Mutating a nanobody against a nucleotidyltransferase domain protein

The target is a polymerase beta nucleotidyltransferase domain-containing protein from Bacillota.

Target sequence: MPIHLPARVLRDISGFAAKNHIQRIILFGSRARGTHTERSDIDIAVSGGDFDSFYRDIKNDVHSLLMFDVVNLDDGISEELQKELDRDGVVIYEKTR

Starting nanobody, numbered sequentially along the chain: EVKLVESGGGLVQPGGSLRLSCAASGFTFSISSMAWYRQTPGKQRDLVADILSDGSTDYGDSVKGRFTISRDNTKNTVYLQMNSLKPEDTAVYYCTAITFKSPTSKTLIESWGQGTQVTVSS

Here is the predicted structure of the unmutated complex.
């Protein structure tokens, strides 16, 4: 599976995740499946930590013109989304210890 | 084991050119995202350029139009052509890769080379 996430975007996500004590981030949607266009949203599912602060950082400070769809796994998710995460999900951040 | 080895750094006069190379091994190069970063002492590492597996590229604002990133999947190598060099380009340049942690993993990791020094001075 080709990797469809720019290095700058991954670095920004990882930095905001560490700052806000996020435990895990999973890429899903068209970029995880490889069916995206250059203009496709970046779909991420986030667990642990300070979600609201992480969400604000992503929406305000990511150095990208791309739009983000940010889902909080701690709030519970639909069966359909869970199946999508299980099928296609790519872990892009995981807190060590 | 992921291994990234940079070469091609050195001393050059302003207005000159250098070509950096990064030889990669220990992962599936053709599906990876590759990038060049640079760092001056006391500052954070800055993106210079990245290149995705499909060949799409992005550049830092200060190097756009002067630097060109490219990749050769047959040689597992990524390049940075640096033209019209300025003293401000003086830095250690790092090759990076975003890869899967293992052939069966769906987890991404970022790996870094040890860097190559580029010095631009008269």
């Amino acid at each position: 599976m080709p990797i469809h996430l720019p290095a700058r975007v991954l670095r920004d996500i990882s930095g905001f995740a560490a700052k806000n004590h996020i435990q895990r981030i999973i890429l899903f949607g068209s970029r995880a499946r490889g069916t995206h266009t250059e203009r496709s949203d970046i779909d991420i599912a986030v667990s642990g930590g300070d979600f609201d602060s992480f969400y604000r950082d992503i929406k305000n400070d990511v150095h990208s013109l791309l739009m983000f769809d940010v889902v909080n796994l701690d709030d519970g998710i639909s069966e359909e989304l869970q199946k999508e995460l299980d099928r296609d999900g790519v872990v892009i951040y995981e807190k060590t210890r | 084991e992921v291994k990234l080895v940079e070469s091609g750094g050195g001393l050059v006069q302003p207005g000159g050119s250098l070509r950096l190379s990064c030889a990669a091994s220990g992962f599936t190069f053709s599906i990876s995202s590759m990038a060049w970063y640079r760092q001056t002492p006391g500052k954070q590492r800055d993106l210079v350029a990245d290149i995705l597996s499909d060949g799409s590229t992005d550049y830092g604002d200060s190097v756009k139009g002067r630097f060109t990133i490219s990749r050769d999947n047959t040689k597992n190598t990524v390049y940075l052509q640096m033209n019209s060099l300025k003293p401000e380009d003086t830095a250690v340049y790092y090759c990076t890769a975003i890869t899967f942690k293992s052939p069966t993993s769906k987890t991404l990791i970022e790996s870094w080379g040890q860097g190559t020094q580029v010095t631009v001075s008269s």

All structures and binding changes here are computed predictions, not measurements.

Q: The first round puts isoleucine in place of the nanobody's Ser32, which grazes target Ile3 from CDR1, and tyrosine in place of its Asp50, which rests on target Ala7 from CDR2. Is this predicted to improve on the start?

A: No, it is a step backward. No reliable pose emerges to explain why, and either larger side chain could be responsible.

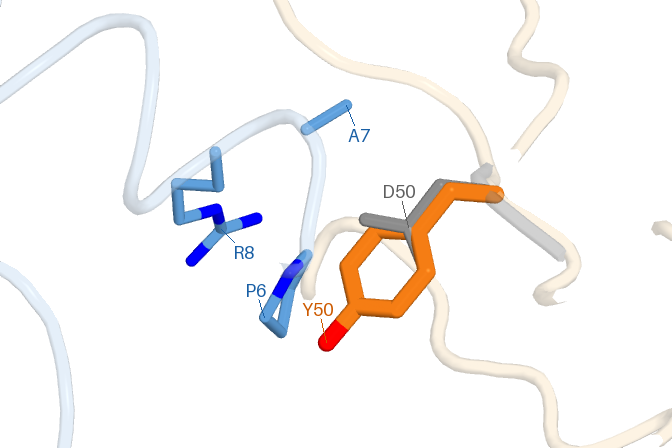
Tyrosine (orange) in place of Asp50 (gray), overlaid on the earlier pose, with target Pro6, Ala7 and Arg8 (blue). Dashes in these pictures mark polar contacts in a single prediction; the text follows the consensus of the predictions, so the two can differ.

Q: In CDR3, Thr107 lies against target Val91. Is glutamine in its place positive, negative or null for predicted affinity?

A: Null, most likely, so threonine stays. Glutamine also rests on Val91, suggesting that this contact does not require threonine's shape.

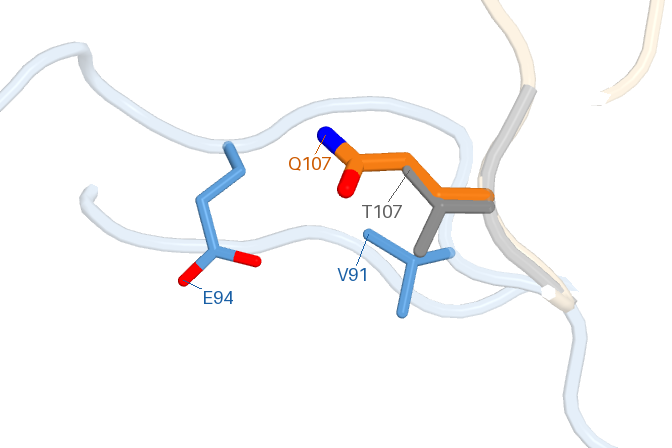
Glutamine in place of Thr107, with target Val91 and Glu94.

Q: Ser33 in CDR1 brushes target Ile3 and Leu5. Does arginine in its place improve predicted binding?

A: No, it makes modelled binding far worse, with no dependable pose. A long, charged side chain probably fits poorly beside these nonpolar residues.

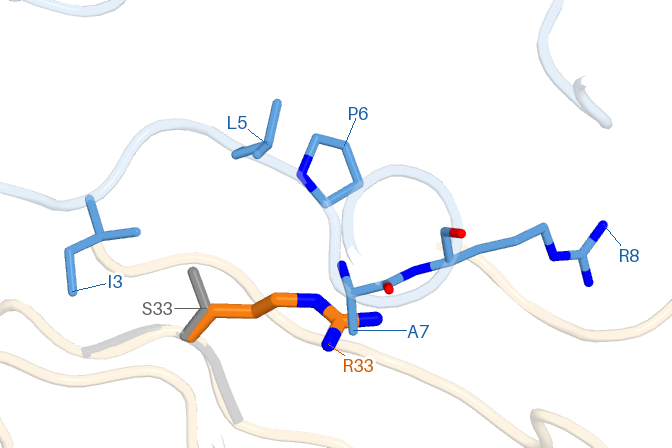
Arginine in place of Ser33, overlaid on the earlier pose, with target Ile3 and Leu5 through Arg8.

Q: Next come tryptophan in place of the same Ser33 and glutamine in place of CDR3's Glu110, which skims target Arg11. Does the pair hurt or help predicted binding?

A: It hurts badly, and the pose is uncertain. Crowding at position 33 would fit the arginine result, though glutamine may contribute.

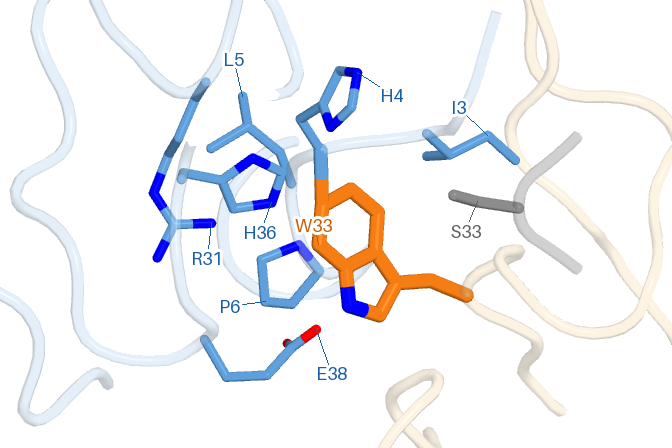
Tryptophan in place of Ser33, with target Ile3 through Pro6.

Q: Ile31 in CDR1 packs against target Met1 and Pro2 and shares a backbone hydrogen bond with Ile3. Does leucine in its place, with isoleucine in place of Thr107 beside target Val91, tighten or loosen the modelled complex?

A: Neither, and the pair is dropped. Both new residues keep the old contacts, which plausibly explains the similar result.

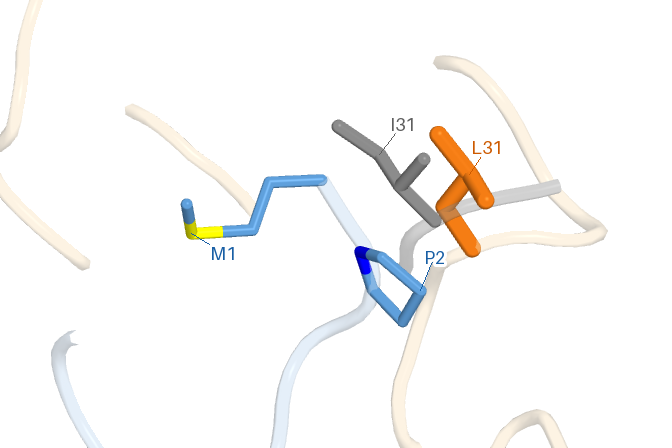
Leucine in place of Ile31, with target Met1 and Pro2.

Q: Is glycine in place of Ser32, which lightly contacts target Ile3, predicted to improve on the best design so far?

A: No, it is a step backward, without a settled pose. So faint a contact explains little; serine may instead support the shape of CDR1.

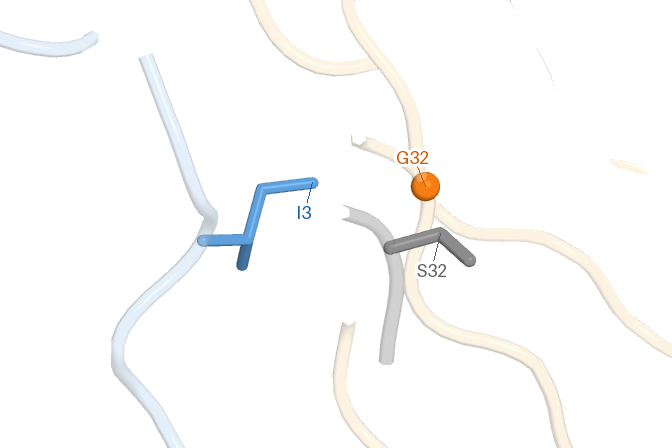
Glycine in place of Ser32, with target Ile3.

Q: Leu108 in CDR3 nestles among target Ile3, Val90 and Ile92, its backbone hydrogen-bonded to that of Val91. Is tryptophan in its place positive, negative or null for predicted affinity?

A: Negative, most likely. The variant cannot be placed reliably, perhaps because the double ring is too large for this hydrophobic patch.

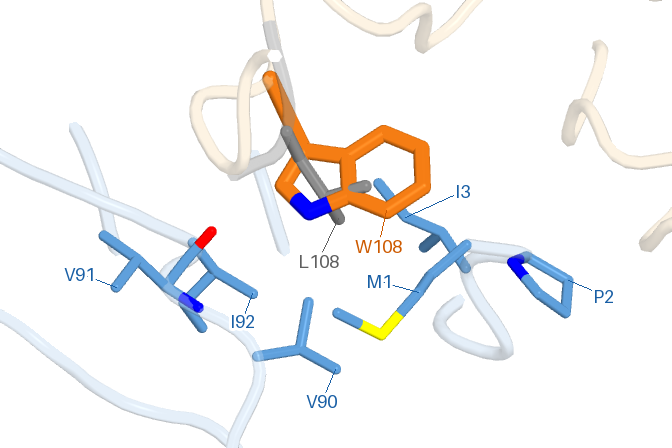
Tryptophan in place of Leu108, with target Ile3 and Val90 through Ile92.

Q: Phe100 in CDR3 covers target Met1 and Ile3. Does histidine in its place, with arginine in place of Thr107 beside target Val91, improve predicted binding?

A: No, modelled binding worsens and the pose is unresolved. The more polar histidine may suit those greasy neighbours less well, but arginine's effect cannot be separated.

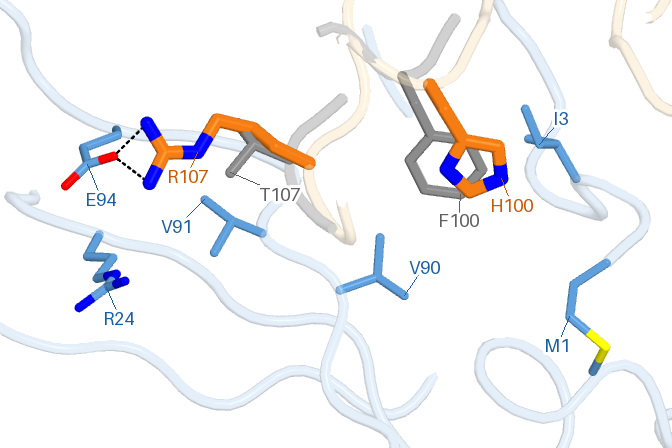
Histidine and arginine in place of Phe100 and Thr107, with target Met1, Ile3 and Val91.

Q: Lys106 in CDR3 hydrogen-bonds to the backbone of target Arg87 and pairs backbones with Val91. Does serine in its place hurt or help predicted binding?

A: It hurts, leaving no trustworthy pose. Serine could still pair backbones, but is probably too short to reach Arg87.

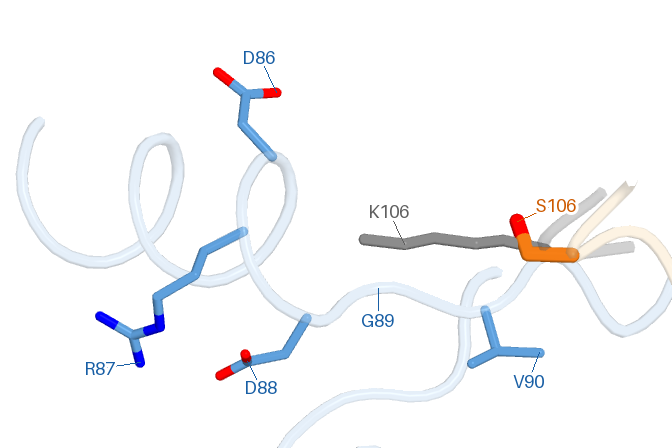
Serine in place of Lys106, with target Asp86 through Val90.

Q: This round puts glutamate in place of Phe100, over target Met1 and Ile3, and isoleucine in place of Leu108, among target Ile3, Val90 and Ile92. Does the modelled complex tighten or loosen?

A: It loosens, with no clear arrangement. A charge against nonpolar residues could be the cause, as could isoleucine's different branching.

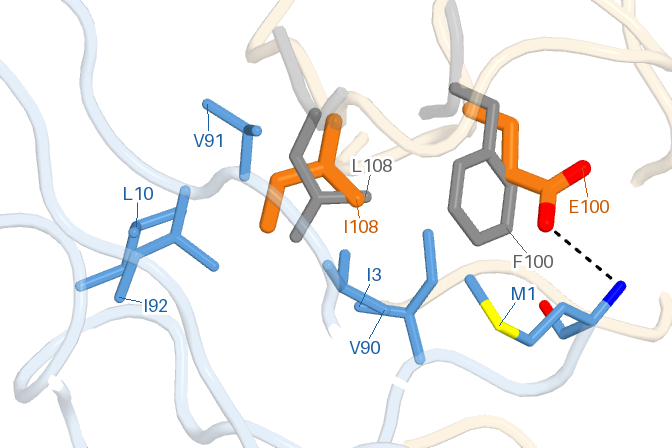
Glutamate and isoleucine in place of Phe100 and Leu108, with target Met1, Ile3, Val90 and Ile92.

Q: Now isoleucine goes in place of Thr107 and tryptophan in place of Leu108, which together lie along target Val90 through Ile92. Is an improvement predicted?

A: No, it is a step backward, again without a firm pose. Tryptophan is the likely cause, since it also hurts alone. The starting nanobody remains the best design so far.

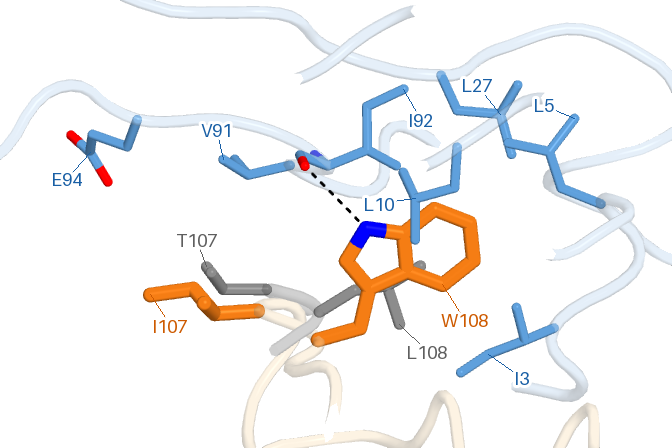
Isoleucine and tryptophan in place of Thr107 and Leu108, with target Ile3, Leu10, Val91 and Ile92.

Q: Consider tyrosine in place of Phe100, against target Met1 and Ile3, with glutamine in place of Thr107, against target Val91. Is the pair positive, negative or null for predicted affinity?

A: Positive, most likely, and both mutations carry forward. The packing persists, and Tyr100 adds a hydrogen bond to the backbone of target Met1. Since glutamine alone is neutral, tyrosine's hydroxyl probably supplies the gain.

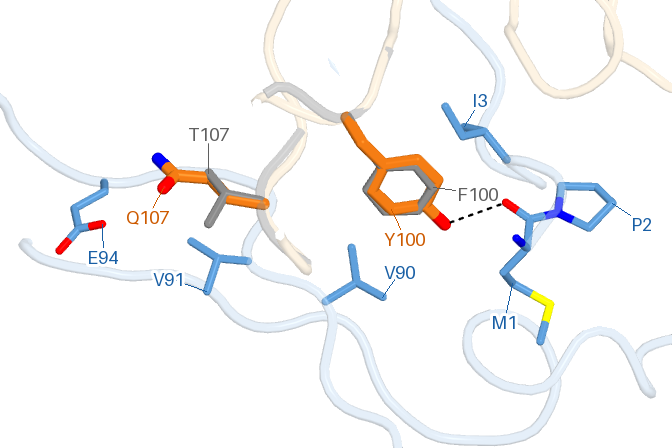
Tyrosine and glutamine in place of Phe100 and Thr107, with target Met1, Ile3, Val91 and Glu94.

Q: Ser33 now skims target Ile3, Leu5 and Ala7, while Tyr100 bonds to target Met1. Does glutamate in place of Ser33, with phenylalanine in place of Tyr100, improve predicted binding?

A: No, modelled binding is far worse, with no reliable pose. Phenylalanine gives up the hydroxyl, and the size of the drop echoes the other rounds that enlarge residue 33, so both may contribute.

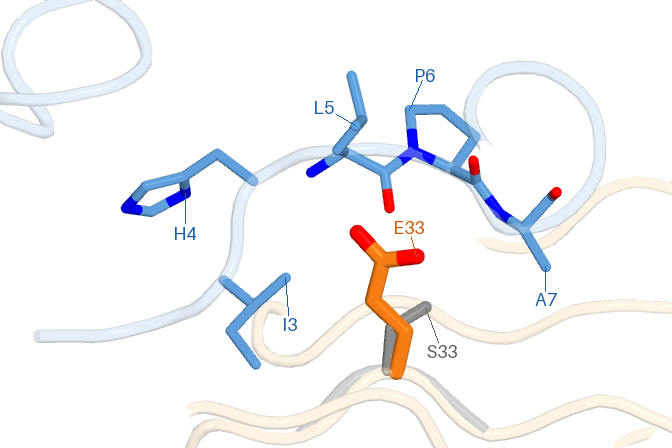
Glutamate in place of Ser33, overlaid on the earlier pose, with target Ile3 through Ala7.

Q: Tryptophan goes in place of Ile31, which rests on target Met1 and Pro2, and serine in place of CDR3's Thr99, which grazes target Ile3. Does this hurt or help predicted binding?

A: It helps, and both are kept. Their own contacts are unchanged, but the nanobody's Ser33 and Ser53 gain hydrogen bonds to the backbones of target Leu5 and Ile3, respectively. The loops may settle closer, though neither mutation can be credited alone.

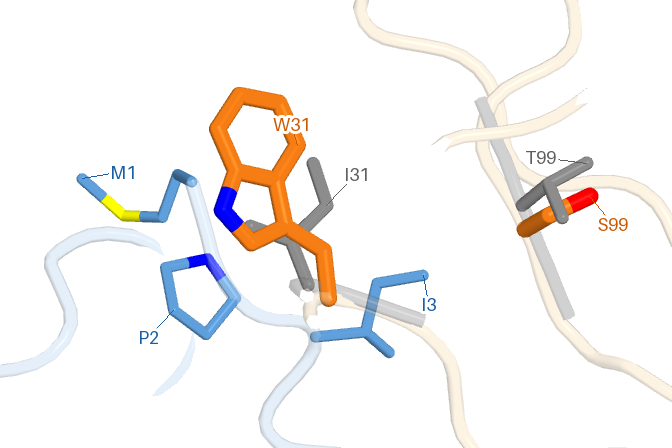
Tryptophan and serine in place of Ile31 and Thr99, with target Met1, Pro2 and Ile3.

Q: Ser99 only brushes target Ile3, as Glu110 does target Arg11. Do proline in place of Ser99 and aspartate in place of Glu110 tighten or loosen the modelled complex?

A: They loosen it greatly, leaving the pose in doubt. Such light contacts do not explain it. Proline may distort the CDR3 backbone, or the shorter aspartate may fail to reach Arg11.

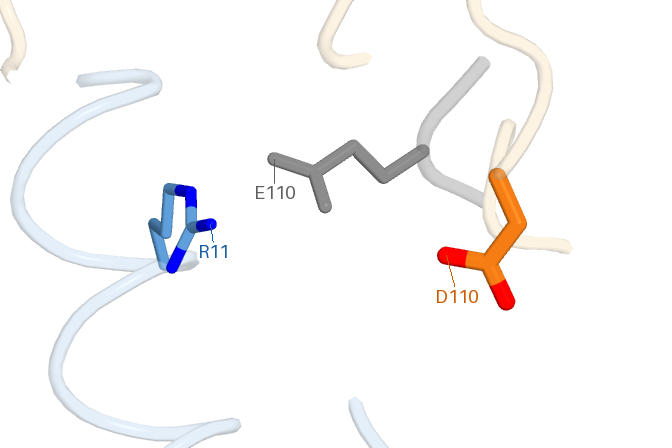
Aspartate in place of Glu110, overlaid on the earlier pose, with target Arg11.

Q: Tyr59 in CDR2 has no lasting target contact, and Ser99 grazes target Ile3. Is tryptophan in place of Tyr59, with methionine in place of Ser99, predicted to beat the best design so far?

A: Yes, it is an improvement, and both carry forward. Trp59 just reaches target Arg8, and Met99 still only grazes Ile3. The benefit may be indirect: the nanobody's Asp50 now packs against Arg8, and its Arg45 no longer sits near the like charge of target Arg11. Which mutation matters is unclear.

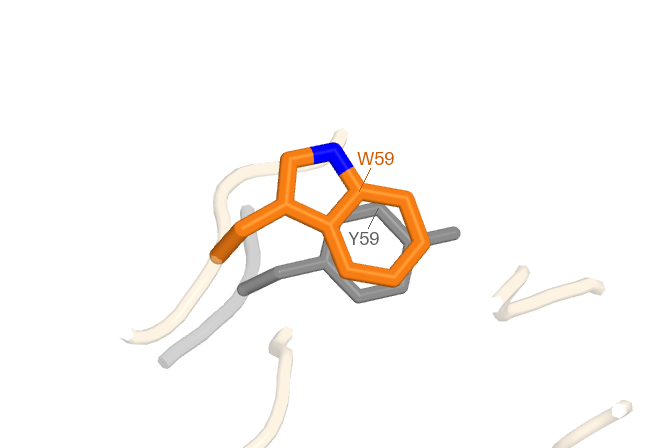
Tryptophan in place of Tyr59, with no target residue close enough to draw.

Q: Ile98 in CDR3 lies against target Ile3, Ala7 and Leu10. Is tyrosine in its place positive, negative or null for predicted affinity?

A: Positive, most likely, and it is kept. Tyr98 leaves Ile3, lies along Ala7, Leu10 and Arg11 of the target helix, and hydrogen-bonds to the Arg11 backbone. The nanobody's Ser33 gains packing against target Ile3 and a bond to the Ala7 backbone, while its Leu52 meets target Leu5. A ring tipped with a hydroxyl seems to suit both the helix's nonpolar face and its backbone.

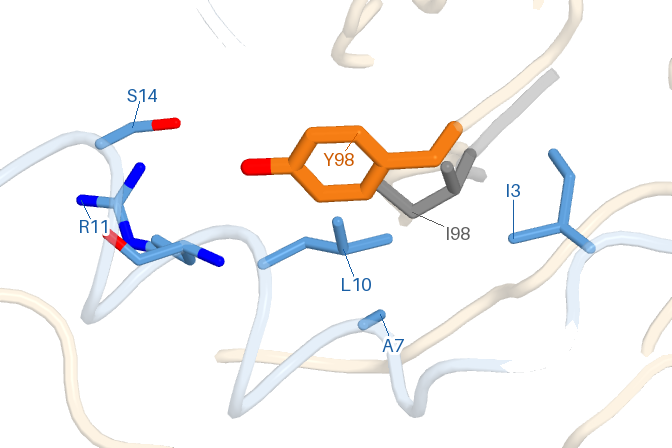
Tyrosine in place of Ile98, with target Ile3, Ala7, Leu10, Arg11 and Ser14.

The best design overall carries Trp31, Trp59, Tyr98, Met99, Tyr100 and Gln107. It is predicted to bind far better than the start, with a confidently modelled interface.

Final sequence: EVKLVESGGGLVQPGGSLRLSCAASGFTFSWSSMAWYRQTPGKQRDLVADILSDGSTDWGDSVKGRFTISRDNTKNTVYLQMNSLKPEDTAVYYCTAYMYKSPTSKQLIESWGQGTQVTVSS

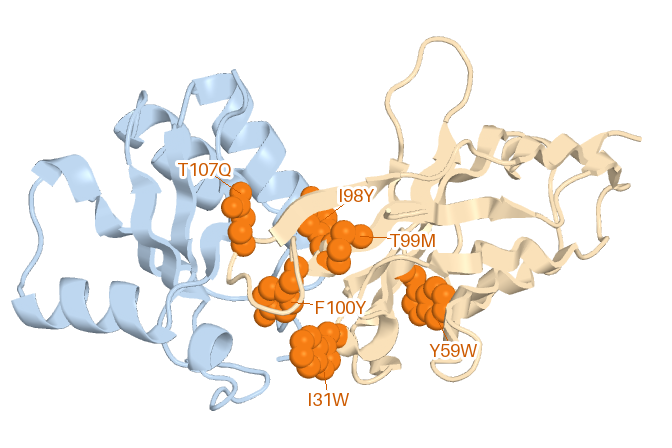
The final complex, with the target pale blue, the nanobody pale orange and the mutated side chains as orange spheres.

The predictions favor a binder that covers the target's nonpolar residues while hydrogen-bonding to its backbone. Tyrosines at 98 and 100 do both, on the helix and the N-terminus respectively. Position 31 accepts several hydrophobic side chains, with tryptophan in the best design. Along the target's Val90 to Ile92 strand, the preference is for a long lysine at 106 and leucine at 108, while 107 is more tolerant. Acidic residues complement the helix's positive charges: in the final model, the nanobody's Asp50 and Asp58 form salt bridges with target Arg8, and its Glu110 with target Arg11.

Above all, the predictions favor keeping a small serine at 33 and avoiding bulk or charge there. They also disfavor glycine at 32, serine at 106 and tryptophan at 108. Proline at 99 and histidine or glutamate at 100 look risky too, though each appears only alongside another mutation.